Engineer: How does a small helical protein cover a surface where tryptophans and leucines lie among charged side chains? The target is MobA, a molybdopterin-guanine dinucleotide biosynthesis protein from Reinekea, and the binder has 68 residues.

Target: MSAAILLLSGGRSTRMGQDKATLAWAGQSLLSWQRHRFERAGSRVLCGLSDRFADYPGPLAGIDSACAACPDLEGFVVVPVDMPSLSSAAVQYLARQGAEKQRLSAFVGHPMPLYVPNSPAIAQLLARWLADPEGPRSVTALIEHQDGQWLAPEPYQNELTNINTPDQWRHFLAGELHP

Starting binder: SEQERREAKEILEKFLKQFQELRARTKNPDVRAMAEIFIEVIKKALEKGLIPSERFVDYAEFVLAAAQ

Predicted starting complex, target first:
Amino acid sequence: MSAAILLLSGGRSTRMGQDKATLAWAGQSLLSWQRHRFERAGSRVLCGLSDRFADYPGPLAGIDSACAACPDLEGFVVVPVDMPSLSSAAVQYLARQGAEKQRLSAFVGHPMPLYVPNSPAIAQLLARWLADPEGPRSVTALIEHQDGQWLAPEPYQNELTNINTPDQWRHFLAGELHP
Amino acid sequence: SEQERREAKEILEKFLKQFQELRARTKNPDVRAMAEIFIEVIKKALEKGLIPSERFVDYAEFVLAAAQ
């Protein structure tokens, strides 16, 4: 049984005002493609959930929404849309390691993809942080606060690449062409 | 194999034509920029005799469908 996936839209450009239109369209296309390919691999895919804390969009808000909307899930893997090289095998490995220990789990150096156990403790923490305008907003802060598990990225290290710029798109596509 | 390289060339030439047509017809500058990236990458692949992965083919087809 494949782990449930929360796809977090990469609609926010890290380079405001520069090639933003190209990145926005590519991000929308990538969201749809990512959803389709993980569904074909057998995963339940969550995306487009309503945030309860709309003033502070971000990955923790998305995680909070998934916990609230799907209390039937024991856990899920947060997958950023802008990692098109990430395999279902890597996602399932992360989910197995995290579910075994019931711990937030990520690869060393990469706070996403992230396994999240859907526990009352995590949901309550996220609600407190998101209600506080000065609360932490980073995924790393969540992992560290909850004494999460940092896993060796091998053999998946090359799948953990974000794509945000035209040069990164060229690199991603070129990497899919082999001698 | 030589057969794999022939099949790869045919696939890439088909995609090249499709992305060139998309670049010419689209009124969306985002789509045009993405088509330009595909064209550049495919031309280099053809020059070097490279073979596209299944992921490349799947994503290229998805982009062409989504851009219609």

Analyst: It has to shelter the greasy groups while leaving the polar ones with partners or water. All structures and binding effects here are computed predictions, not laboratory measurements. Each round is compared with the parent sequence, the best design so far.

Engineer: What comes of changing the binder's phenylalanine 56 to histidine and valine 63 to isoleucine?

Analyst: The pair is expected to reduce affinity. His56 keeps the ring's contacts with the target's Leu173, Glu176 and Leu177 and adds a hydrogen bond to the Leu173 backbone, while Ile63 still meets the target's Trp25. A polar ring may suit those leucines poorly, but the extra bulk at 63 could also be responsible.

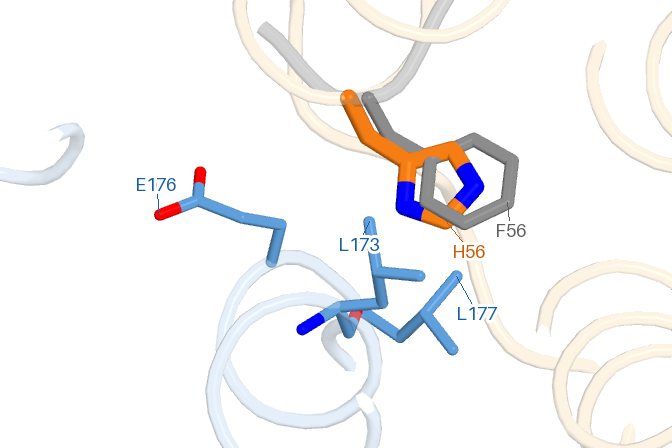
Phenylalanine 56 to histidine beside Leu173, Glu176 and Leu177, with the old side chain gray, the new one orange and target residues blue. In every panel, a dashed line is a polar contact in that particular model; the discussion ignores those that don't recur across predictions.

Engineer: And arginine 5 to threonine with phenylalanine 56 to tyrosine?

Analyst: That is predicted to be neutral. Thr5 gives up a marginal contact with the target's Pro179, Tyr56 keeps the same neighbors, and the binder's Pro52 now reaches the target's Leu177. A large aromatic ring seems to serve with or without a hydroxyl. The parent stays.

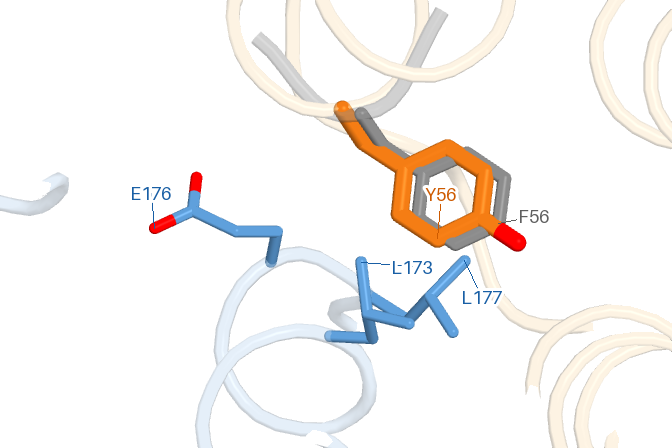
Phenylalanine 56 to tyrosine near the target's Leu173, Glu176 and Leu177.

Engineer: What about serine 53 to tyrosine and phenylalanine 56 to lysine?

Analyst: A large predicted loss, and the complex can no longer be modelled reliably. In the parent, the loop residue Ser53 hydrogen bonds to the side chain and backbone of the target's Glu176. Tyrosine may not fit there, and lysine would bring charge against the leucines, though neither explanation is isolated.

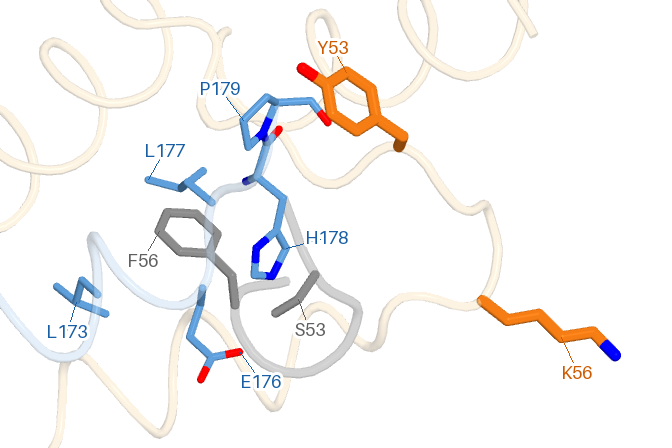
Serine 53 to tyrosine and phenylalanine 56 to lysine, overlaid on the parent's pose near the target's Leu173, Glu176 and Leu177.

Engineer: Suppose we change isoleucine 37 to aspartate and aspartate 58 to tyrosine.

Analyst: This is predicted to destabilize the complex greatly. Asp37, on the second helix, forms a salt bridge with the target's Arg170 but leaves Pro166. Tyr58, on the third, lies against the target's Trp33, His36 and Arg40, giving up a hydrogen bond to Trp33 and a salt bridge with Arg40. The binder's Phe56 also loses the target's Leu173. The new charge pair apparently cannot repay these losses.

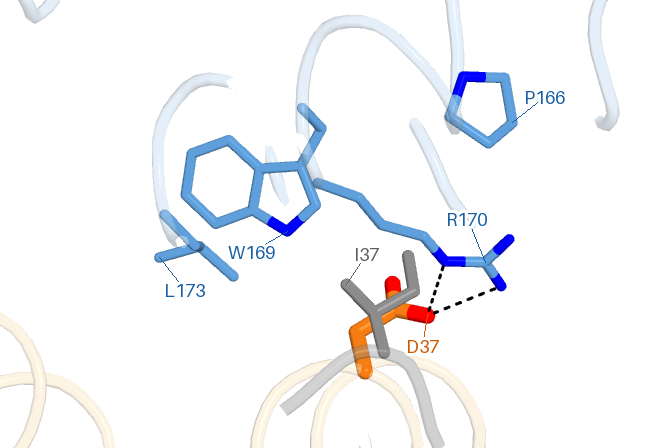
Isoleucine 37 to aspartate among the target's Pro166, Trp169, Arg170 and Leu173.

Engineer: How does alanine 33 to proline fare?

Analyst: Predicted affinity is essentially unchanged. Proline makes fuller contact with the target's Thr22, which alanine only grazes, and the binder's Tyr59 reaches the target's Phe172. Proline's cost to the helix might offset that, and it is not kept.

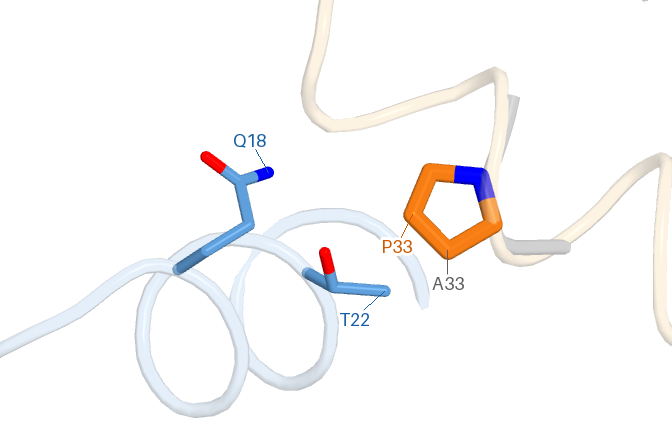
Alanine 33 to proline near the target's Gln18 and Thr22.

Engineer: What does alanine 66 to glutamate do?

Analyst: It is expected to enhance affinity, so Glu66 enters the parent sequence. Alanine, near the end of the third helix, has no lasting target contact, whereas glutamate just reaches the target's Trp25 and Ser32. Such light contacts do not fully explain the result.

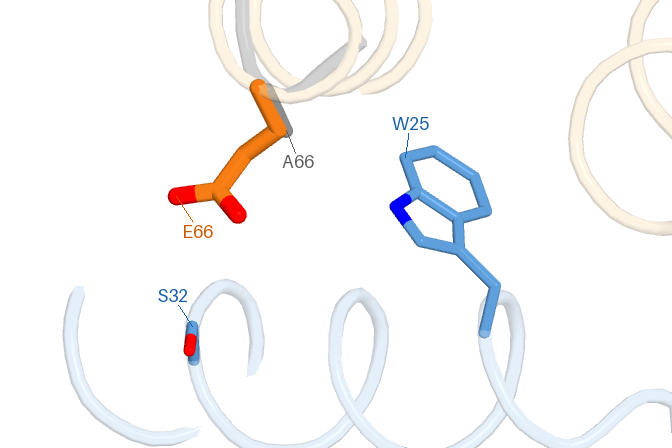
Alanine 66 to glutamate near the target's Trp25 and Ser32.

Engineer: What about leucine 50 to tryptophan, in the loop?

Analyst: The predicted effect is negligible. Both side chains rest against the target's Leu177, His178 and Pro179, so the larger ring finds no new partner.

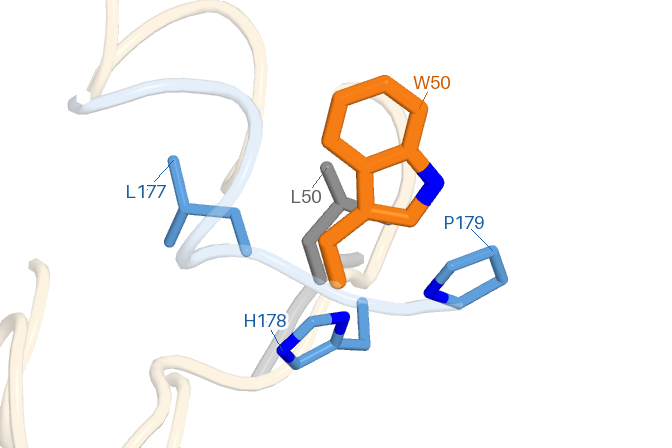
Leucine 50 to tryptophan beside the target's Leu177, His178 and Pro179.

Engineer: And leucine 50 to tyrosine?

Analyst: Again the mutation is predicted to be neutral, with the same neighbors. This end of the target seems to accept varied bulky side chains, and Leu50 stays.

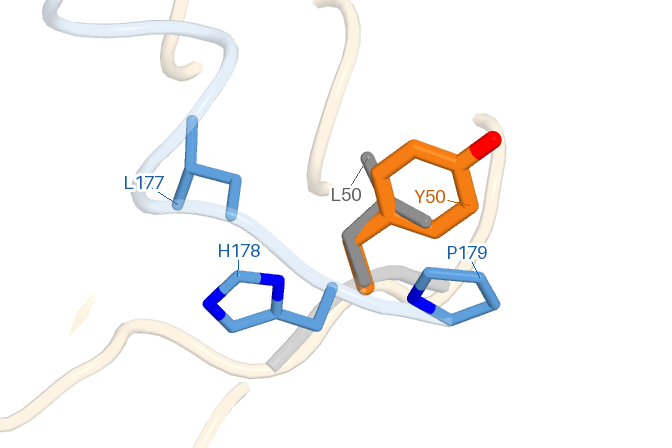
Leucine 50 to tyrosine beside the target's Leu177, His178 and Pro179.

Engineer: What follows from isoleucine 37 to methionine with phenylalanine 62 to serine?

Analyst: Neither a gain nor a loss is predicted. Methionine preserves the nonpolar contacts with the target's Pro166, Trp169 and Arg170. Ser62 still touches the target's Trp33 but no longer Ser32, suggesting that the phenyl ring is dispensable. Neither mutation is retained.

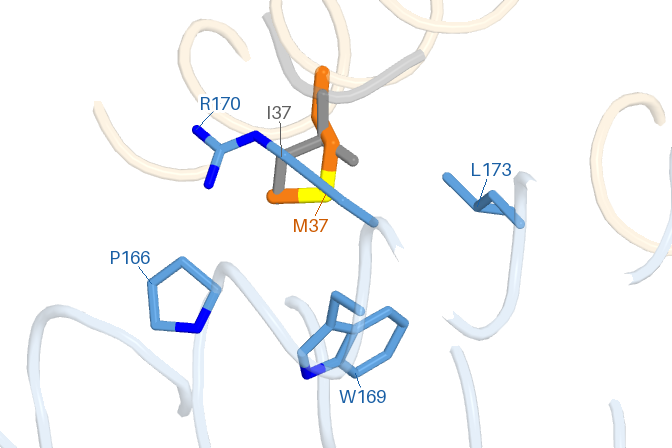
Isoleucine 37 to methionine among the target's Pro166, Trp169, Arg170 and Leu173.

Engineer: And phenylalanine 38 to leucine with isoleucine 51 to alanine?

Analyst: Expected affinity holds level, leaving the parent as it is. Leu38 still covers the target's Leu173, and the binder's Phe62 picks up the target's Ser29. Position 51 hydrogen bonds to the target's His178 backbone to backbone, which alanine can do as well.

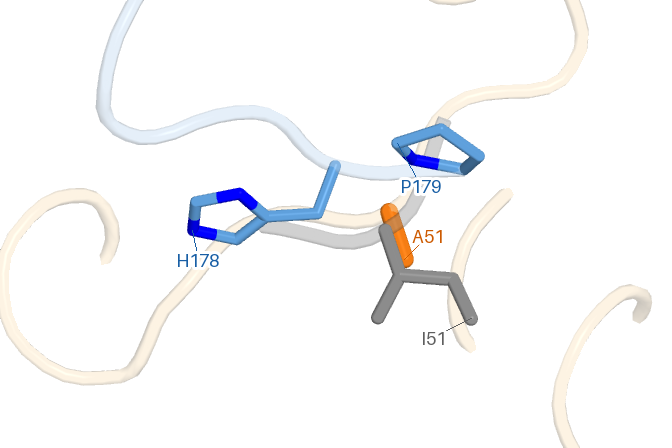
Isoleucine 51 to alanine near the target's His178 and Pro179.

Engineer: What happens with tyrosine 59 to phenylalanine and phenylalanine 62 to histidine?

Analyst: The predicted effect is positive, and both are carried forward. Phe59 keeps the target's Trp33, Trp169 and Leu173 and adds Leu30 and Phe172, a greasy pocket that plausibly suits a ring without a hydroxyl. His62 preserves the old packing while hydrogen bonding to the target's Ser32 and the backbone of Ser29 and Trp33. The binder's Glu66 also bonds to that Ser32. The two mutations' shares cannot be separated.

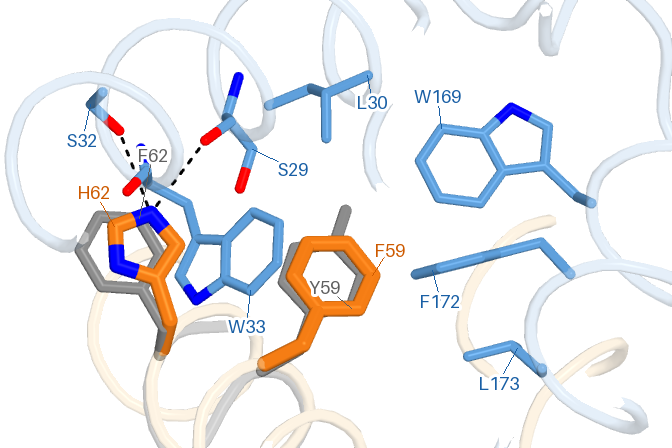
Tyrosine 59 to phenylalanine and phenylalanine 62 to histidine, with target residues including Ser29, Ser32, Trp33 and Trp169.

Engineer: What about arginine 5 to leucine and aspartate 30 to glutamate?

Analyst: Together they are predicted to stabilize the complex, and both join the parent. Asp30 hydrogen bonds to the target's backbone at Ala24 and Trp25, while the longer Glu30 spans Leu23, Trp25 and Ala26. The backbone of the binder's Glu66 also gains a hydrogen bond to that Trp25. Position 5 has no persistent target contact either way, so Glu30 is the likelier cause, although leucine could help the binder's own fold.

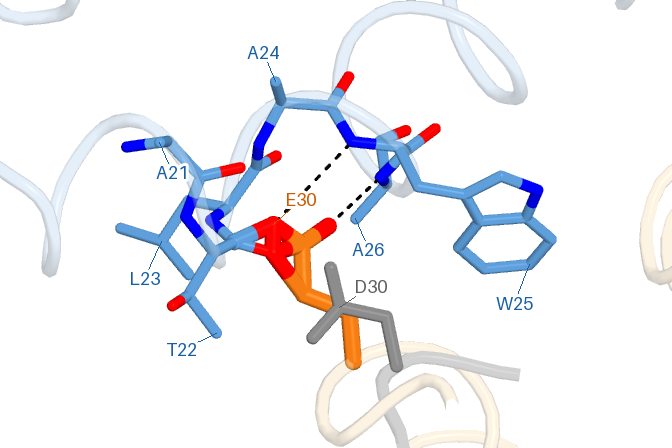
Aspartate 30 to glutamate beside the target's stretch from Ala21 to Ala26.

Engineer: And alanine 33 to glutamate with glutamate 47 to alanine?

Analyst: The pair is predicted to be neutral and is left out. Glu33 only brushes the target's Pro166, and position 47 stays clear of the interface. The binder's His62 loses its hydrogen bond to the target's Ser32 without evident cost.

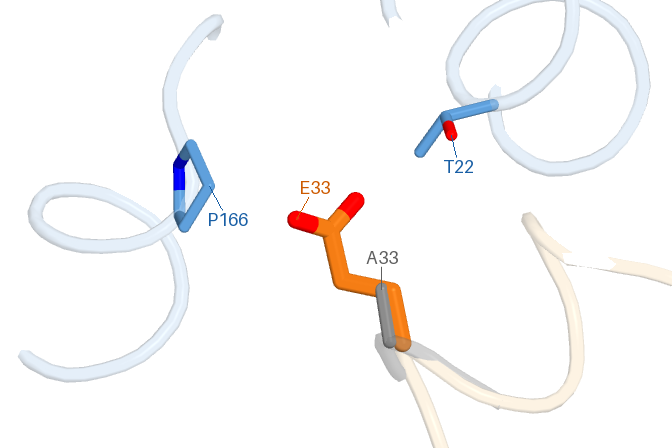
Alanine 33 to glutamate near the target's Thr22 and Pro166.

Engineer: What does glutamate 66 to proline do?

Analyst: It is predicted to be deleterious, so glutamate remains. The backbone hydrogen bond to the target's Trp25 disappears, and proline makes no stable contact in its place. Its rigid ring may also distort the end of the helix.

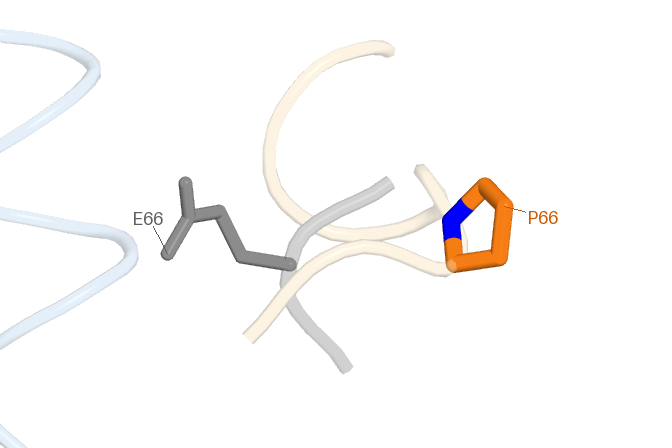
Glutamate 66 to proline, with the parent overlaid on the new pose and no target residue close enough to draw.

Engineer: What about glutamate 30 to arginine with phenylalanine 59 to tyrosine?

Analyst: The predicted effect is strongly negative. Arg30 touches the target's Ala24 but loses the backbone hydrogen bonds, probably because it cannot accept them as a carboxylate does. The binder's His62 and Glu66 also lose their bonds to the target's Ser29 and Trp25, respectively. Tyr59 keeps the pocket contacts and adds the target's Leu30, so suspicion falls mainly on arginine, without clearing tyrosine.

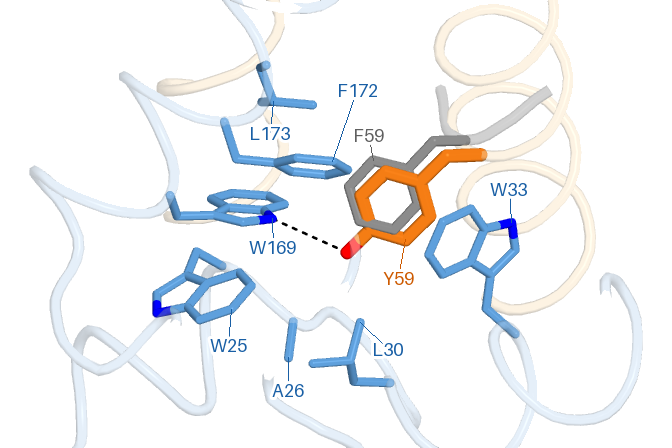
Phenylalanine 59 to tyrosine among target residues including Leu30, Trp33, Trp169 and Phe172.

Engineer: Which design comes out best overall?

Analyst: The one carrying Leu5, Glu30, Phe59, His62 and Glu66, a large predicted gain over the start with a confidently modelled interface.

Final binder: SEQELREAKEILEKFLKQFQELRARTKNPEVRAMAEIFIEVIKKALEKGLIPSERFVDFAEHVLAEAQ

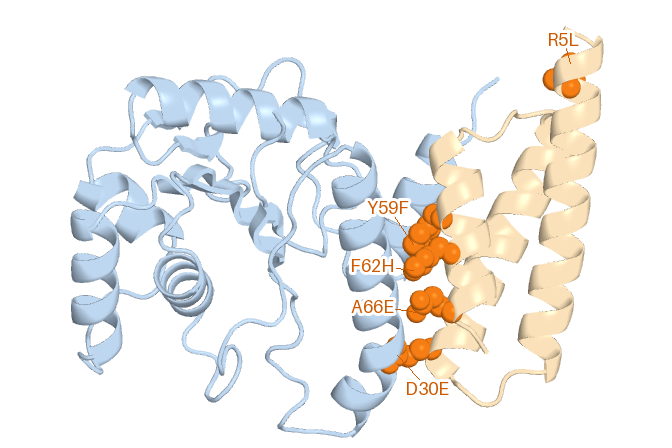
The final complex, with the target pale blue, the binder pale orange and side chains that differ from the start as orange spheres.

Engineer: So what does this target want from a binder?

Analyst: The predictions favor a nonpolar center, with the binder's Phe59 between the target's tryptophans, a large aromatic at 56, and hydrophobic side chains at 37 and 38. Around it they favor polar partners: Glu30 for the target's backbone near Trp25, His62 by Ser29 and Ser32, and Glu66 by Trp25. The best design also keeps Ser53 and Arg55 against the target's Glu176, Glu40 against Arg170, and Asp58 against Arg40. Extra bulk at 50 brings no predicted benefit. They argue against proline at 66 and, on evidence from paired mutations only, against arginine at 30, charge at 37 or 56, and tyrosine at 53 or 58.